# Nanobody substitutions against a bacterial DUF2249 domain-containing protein

Target, a bacterial DUF2249 domain-containing protein: MSDSENLDVRQLVPMQRHSTIFSTWQGLAPGKSFVLINDHDPKPLYYQFDAEHTGKFTWDYLESGPETWRVRIGKTANA

Starting nanobody (VHH): QVQLQESGGGLVQAGGSLRLSCAASGRNFRISEMGWFRQAPGKEREFVAAVYSIGGFTYNADSVKGRFTISRDNAKNTVSLQMNSLKPEDTAVYYCAATAADDDTLRYELYWGQGTQVTVSS

Predicted starting complex, target first:
């Protein structure tokens, strides 16, 4: 299985990270996902997704710090 | 679309304080986070501080921790930056920034204000 869909935002300035992440998610085909790689817990982003895209996204922590955080963020198949 | 208007810049002696403010305006928009960047002559624009709309979590660049405090009034879509213990190295144009989207599209983009000059004299 190819999983070449990593989005590493650690080199982006902080306020550019959320817009980049949202844009990447909006461009996903239904049922697809990418792995966010961040240097801190992206929990505030989860709250924004939950408020604005309830039931249309998936969120699975793959690595929970302390230095590297990895979250698989997906778009549901019928979203 | 979102427009950002800064205020509060000026000239201050080292060790002094300033409070910057920024108001977001427009129709049919929402904001994910607001914050501040700065750019000194001959240097790249650098991040200063930001605050999220949901949860109110704030974060700051290391260079200003303990001296600058960001706060936000969600009801008015405004953000303020309290700058204490100012140093000549803080001299820069300070830019308000917001990550905002049109309510209809929810496509977030980064918006910038026009900048306000802060000059700290020794």
């Amino acid at each position: 299985m190819s999983d070449s869909e990593n989005l590493d935002v650690r080199q982006l300035v902080p306020m550019q990270r959320h817009s980049t992440i949202f844009s990447t998610w909006q461009g996903l085909a239904p049922g697809k996902s990418f792995v966010l790689i961040n240097d801190h817990d992206p929990k505030p982003l989860y709250y924004q997704f939950d408020a604005e895209h309830t039931g249309k996204f998936t969120w699975d922590y793959l690595e929970s710090g302390p230095e590297t955080w990895r979250v698989r963020i997906g778009k549901t198949a019928n979203a | 679309q979102v427009q950002l208007q800064e205020s509060g810049g000026g000239l201050v002696q080292a060790g002094g304080s300033l409070r910057l403010s920024c108001a977001a305006s427009g129709r049919n928009f929402r904001i994910s986070e607001m914050g501040w960047f700065r750019q000194a002559p001959g240097k790249e624009r650098e991040f200063v501080a930001a605050v999220y709309s949901i949860g109110g979590f704030t974060y700051n660049a290391d260079s200003v921790k303990g001296r600058f405090t960001i706060s936000r009034d969600n009801a008015k879509n405004t953000v303020s930056l309290q700058m204490n213990s100012l140093k000549p190295e803080d001299t820069a144009v300070y830019y308000c920034a917001a990550t905002a989207a049109d309510d209809d599209t929810l496509r977030y983009e980064l918006y910038w204000g026009q900048g306000t000059q802060v000059t700290v004299s020794s």

The site was mostly helical, comprising target P14, M15, Q16, H18, S19, F22, S23, Q26, P44, L45, Y47, Q48, A51 and E52, with V13, H40 and H53 in loops. Numbering is sequential along each chain, with no antibody scheme applied. All structures and binding outcomes here were computed, and none came from an assay.

Every substitution was made in the nanobody, on the current lead, which at first was the starting sequence.

## Design 1

The substitutions were Y to H at position 52 in CDR2 and A to R at position 97 in CDR3. Y52 had hydrogen-bonded to target H18 and rested against P44, while A97 touched target M15.

The design scored far below the current lead. No reliable pose emerged, so the new contacts were unknown. A long, charged arginine may have been hard to accommodate beside the target's methionine.

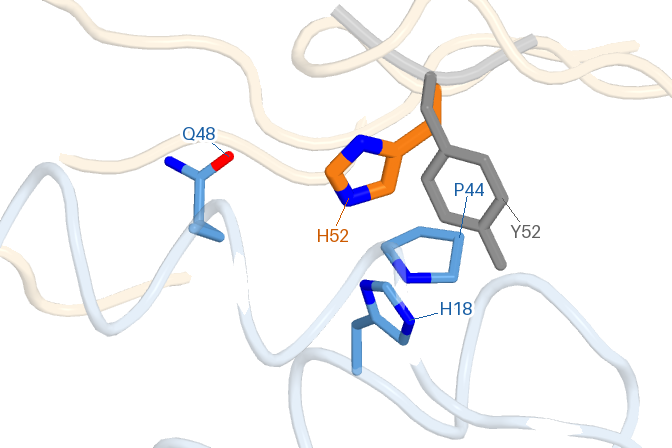
Y to H at position 52, overlaid on the earlier design's pose near target H18, P44 and Q48, with the old side chain gray, the new one orange and target residues blue. The close-ups each come from a single predicted structure, whose polar contacts are dashed; the discussion ignores those that don't recur across predictions.

## Design 2

Y to M at position 52 was paired with I to V at position 54. Y52 had contacted target H18 and P44, and I54 had lain against target Y47 and Q48.

This pair scored above the current lead and was carried forward. M52 packed against target H18 and Q48. V54 kept the old contacts, reached target A51 and made a backbone hydrogen bond to Q48. Nanobody S32 and S53 gained hydrogen bonds to target E52 and Q48, respectively, although R30 lost its salt bridge to E52 and CDR3 lost some hydrogen bonds. Slimmer side chains may have let CDR2 settle against the helix.

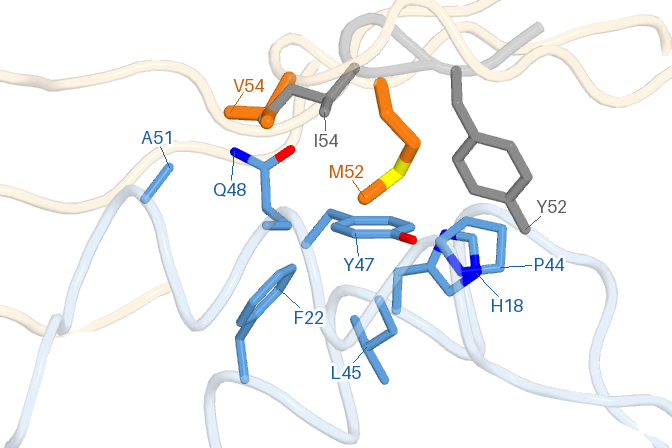
Y to M at position 52 and I to V at position 54, with target H18, P44, Y47, Q48 and A51.

## Design 3

S to I at position 32 in CDR1 came with L to G at position 106 in CDR3. S32 had touched target Q48 and hydrogen-bonded to E52, whereas L106 only grazed target Q26.

Scoring above the current lead, this design replaced it. I32 lay against target F22, Q48 and E52, and G106 remained marginal. Nanobody R30 recovered its salt bridge to target E52, while Y108 lost its hydrogen bond there. Covering the target's phenylalanine with a hydrophobic side chain plausibly helped, though the substitutions were not tested separately.

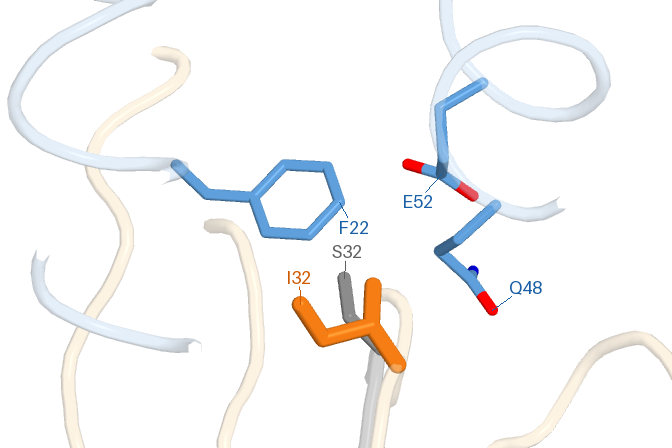
S to I at position 32, with target F22, Q48 and E52.

## Design 4

This design combined I to K at position 32 with A to M at position 97. I32 had covered target F22, Q48 and E52, and A97 had touched target M15.

It scored far below the current lead. K32 formed a salt bridge with target E52 but left F22. M97 still touched target M15, while nanobody L110 lost that contact. The charge pair may have been poor compensation for hydrophobic packing, or the larger residue at 97 may have crowded M15.

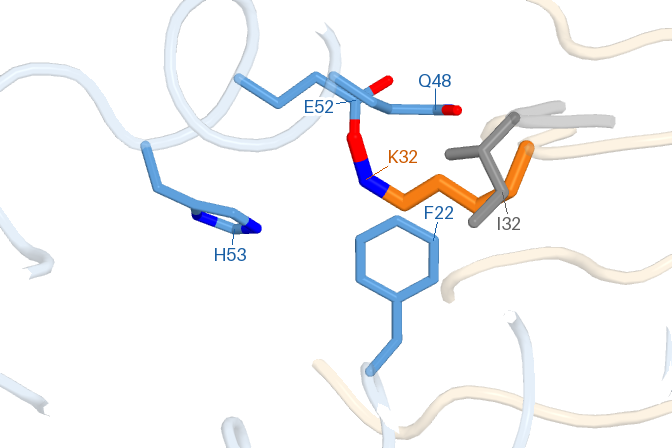
I to K at position 32, with target F22, Q48, E52 and H53.

## Design 5

The substitutions were F to W at position 57 and Y to L at position 108. F57 had rested on target P44 and Y47. Y108 had packed against target F22 and Q26 and hydrogen-bonded to H53 and, through its backbone, S23.

The result scored far below the current lead. W57 kept the same partners, but L108 retained only target F22, and nanobody L110 came off target M15. Losing the tyrosine's reach and hydroxyl seemed the likelier cause.

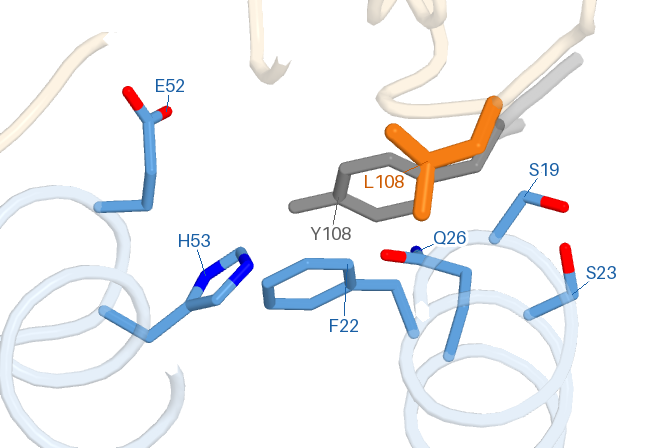
Y to L at position 108, with target F22, S23, Q26 and H53.

## Design 6

I to H at position 32 accompanied L to V at position 110. I32 had contacted target F22, Q48 and E52, and L110 had packed against target M15.

Together they scored far below the current lead. H32 kept those partners and added a hydrogen bond to target E52, but nanobody R30 lost its salt bridge. V110 merely brushed target S19. Valine was probably too short to reach M15, and histidine may have competed with R30 for the glutamate.

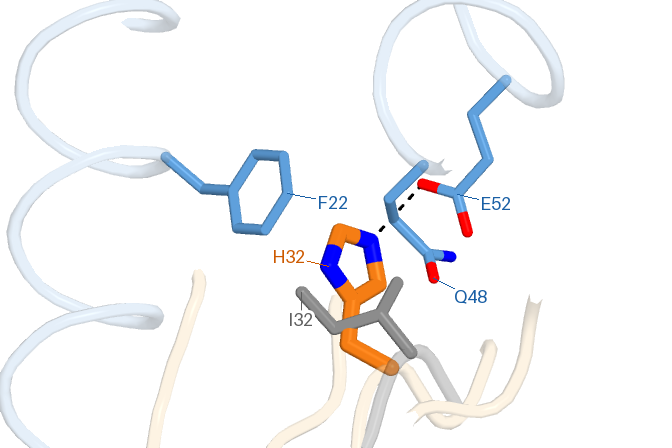
I to H at position 32, with target F22, Q48 and E52.

## Design 7

Y to L at position 59 was combined with A to I at position 98. Y59 had lain against target P14 and H18, while A98 hardly touched target M15.

This design scored below the current lead. L59 kept target P14 but lost H18, I98 stayed peripheral, and nanobody F47 left target V13. Small gains at nanobody M52 and T99 did not compensate. A flat aromatic ring may span the proline and histidine better than leucine does.

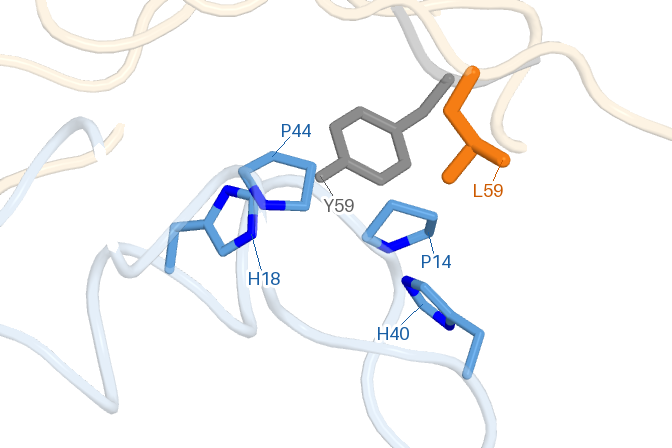
Y to L at position 59, with target P14, H18, H40 and P44.

## Design 8

The substitutions were G to F at position 35 and A to Y at position 50. G35 had made only slight contact with target M15, and A50 had packed against it.

The pair scored far below the current lead. F35 met target P14 and M15, and Y50 met H18. However, nanobody E33 lost target M15, and framework F37 and F47 lost target V13. The rings probably filled space that the target had occupied.

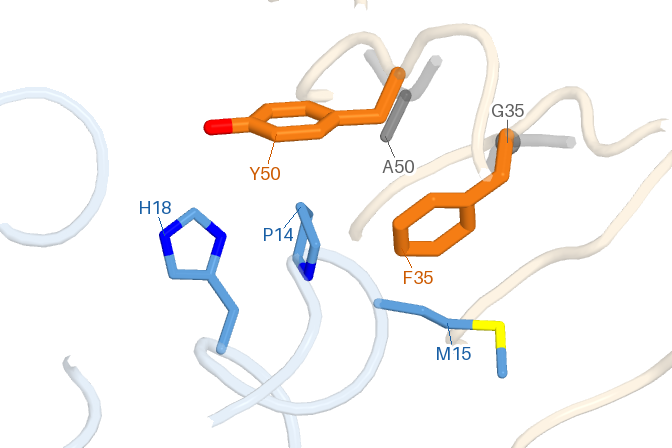
G to F at position 35 and A to Y at position 50, with target P14, M15 and H18.

## Design 9

G to Q at position 35 came with S to G at position 53. G35 had grazed target M15, and S53 had hydrogen-bonded to target Q48.

The design scored far below the current lead. Q35 barely reached target P14 and M15, and G53 lost the hydrogen bond. Nanobody E33, F37 and F47 shed the same contacts as in design 8, suggesting that bulk at 35 displaced the target whether polar or hydrophobic.

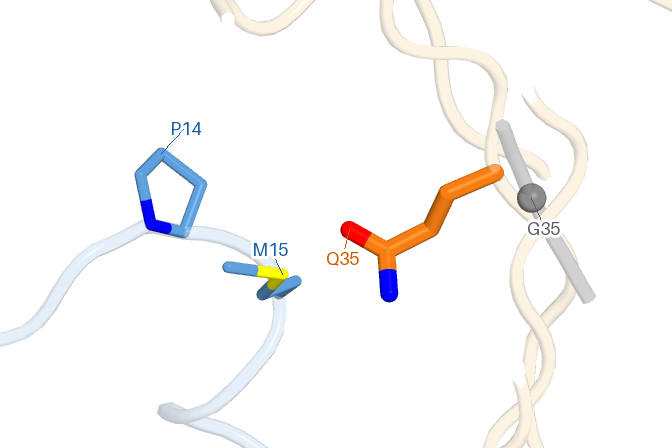
G to Q at position 35, with target P14 and M15.

## Design 10

A to L at position 50 was paired with V to N at position 54. A50 had touched target M15, and V54 had packed against target Y47, Q48 and A51.

These scored far below the current lead. L50 contacted target P14 and M15, but nanobody F47 lost target V13 and Y59 lost target H18. N54 traded packing on target Y47 and Q48 for a hydrogen bond to the Y47 backbone. Crowding at 50, polarity at 54 or both could have been responsible.

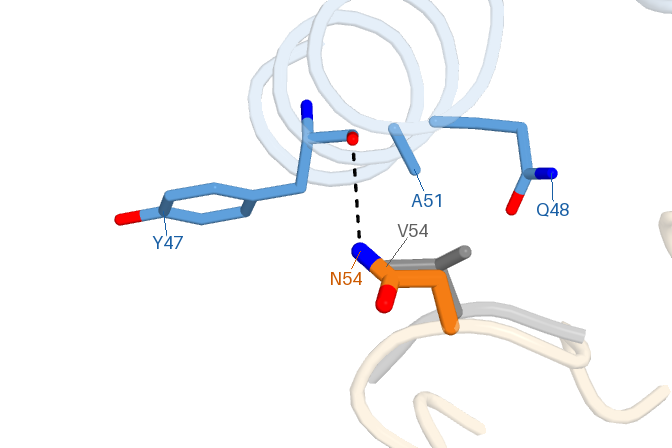
V to N at position 54, with target Y47, Q48 and A51.

## Design 11

CDR3 received T to L at position 99 and L to I at position 110. T99 had rested on target S19, and L110 on target M15.

The design scored above the current lead and took its place. L99 packed against target M15, H18 and S19, and I110 against M15, Q16 and S19. Nanobody A50 lost target M15, and Y108 lost its backbone hydrogen bond to target S23. Broader nonpolar coverage of this helix probably outweighed those losses.

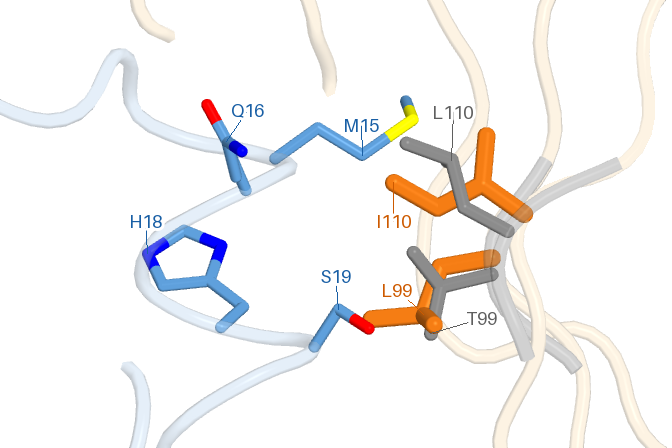
T to L at position 99 and L to I at position 110, with target M15, Q16, H18 and S19.

## Design 12

The substitutions were V to A at position 54 and G to T at position 106. V54 had contacted target Y47, Q48 and A51, while G106 skimmed target Q26.

This combination scored below the current lead. A54 kept its packing and backbone hydrogen bond with target Q48 but lost Y47 and A51, and T106 remained marginal. Alanine was probably too small to cover this patch.

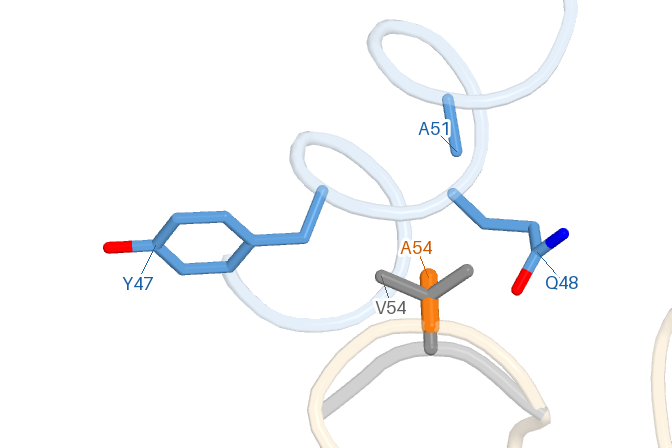
V to A at position 54, with target Y47, Q48 and A51.

## Design 13

M to L at position 52 accompanied V to I at position 54. M52 had touched target Q48, and V54 had touched target Y47, Q48 and A51.

The design scored about level with the current lead, which was retained. L52 shifted to target P44 and L45, I54 kept the valine's contacts, and nanobody L99 lost target M15. Both positions appeared to tolerate a similar aliphatic residue.

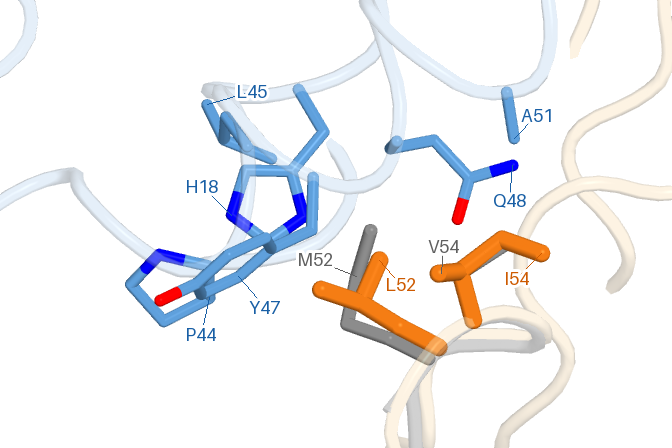
M to L at position 52 and V to I at position 54, with target P44, L45, Y47, Q48 and A51.

## Design 14

M to T at position 34 was combined with G to F at position 35. Both original residues had only brushed target M15.

The result scored far below the current lead. T34 made no lasting target contact. F35 packed against target M15, as did nanobody W112, but E33 again lost M15, and F37 and F47 lost target V13. The recurrence pointed to crowding at 35.

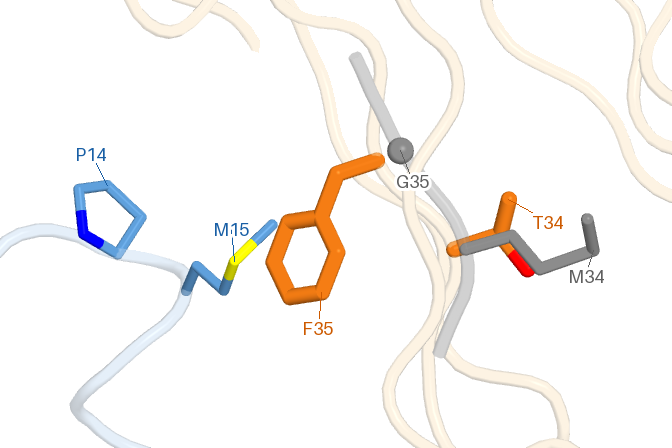
M to T at position 34 and G to F at position 35, with target P14 and M15.

## Design 15

V to I at position 54 came with T to I at position 58. V54 had lain against target Y47, Q48 and A51, and T58 had no consistent target contact.

It scored roughly even with the current lead and was not adopted. I54 reproduced the valine's contacts, and I58 stayed off the interface. The extra carbon at 54 apparently added little, suggesting that the gain in design 2 owed more to position 52.

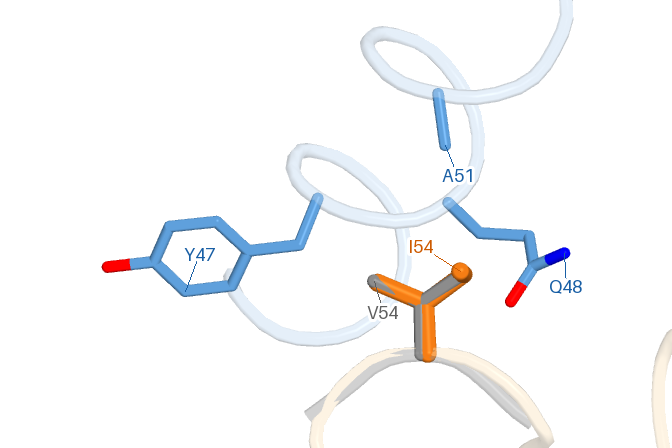
V to I at position 54, with target Y47, Q48 and A51.

## Design 16

The substitutions were G to Q at position 35 and I to L at position 110. G35 had grazed target M15, and I110 had packed against target M15, Q16 and S19.

The pair scored far below the current lead. Q35 touched target M15, and L110 lost Q16. Nanobody E33, F37 and F47 lost the same contacts as with every other replacement of G35, making that substitution the likelier cause.

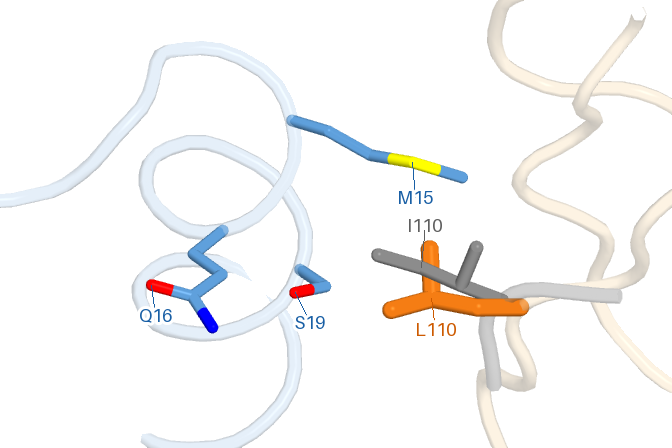
I to L at position 110, with target M15, Q16 and S19.

## The best design and what the target favored

Design 11 was the best overall, carrying I32, M52, V54, L99, G106 and I110. It scored far above the starting nanobody, with a confidently predicted interface.

Final sequence: QVQLQESGGGLVQAGGSLRLSCAASGRNFRIIEMGWFRQAPGKEREFVAAVMSVGGFTYNADSVKGRFTISRDNAKNTVSLQMNSLKPEDTAVYYCAALAADDDTGRYEIYWGQGTQVTVSS

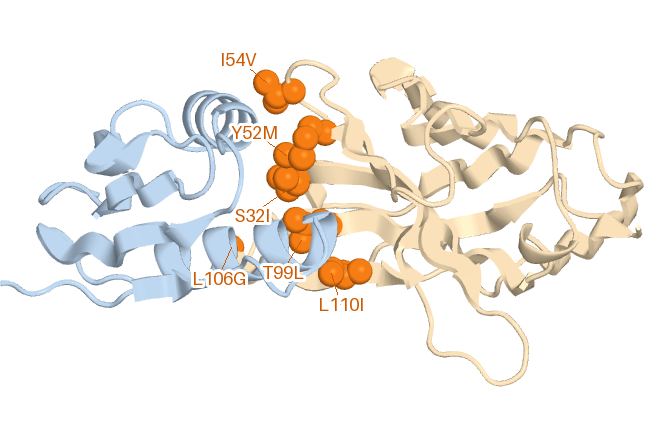
The final complex, with the target pale blue, the nanobody pale orange and side chains that differ from the start shown as orange spheres.

The predictions favored surrounding target M15 while leaving it room. Nanobody L99 and I110 supplied aliphatic packing, E33 contacted target M15 and H18, and framework F37 and F47 rested on target V13. Aromatic Y59 spanned target P14 and H18, and F57 covered P44 and Y47.

Around target Q48, the models favored methionine or leucine at nanobody position 52, valine or isoleucine at 54, and hydrogen-bonding serine at 53. Toward target F22 and E52, they favored hydrophobic I32, salt-bridging R30 and Y108, which also hydrogen-bonded to target H53.

The clearest thing to avoid in the predictions was bulk in place of nanobody G35. Designs with larger residues at 50 or 97, lysine or histidine at 32, asparagine or alanine at 54, leucine at 59 or 108, or valine at 110 also scored lower, though each carried a second substitution. New contacts generally did not improve predicted binding when they displaced existing packing.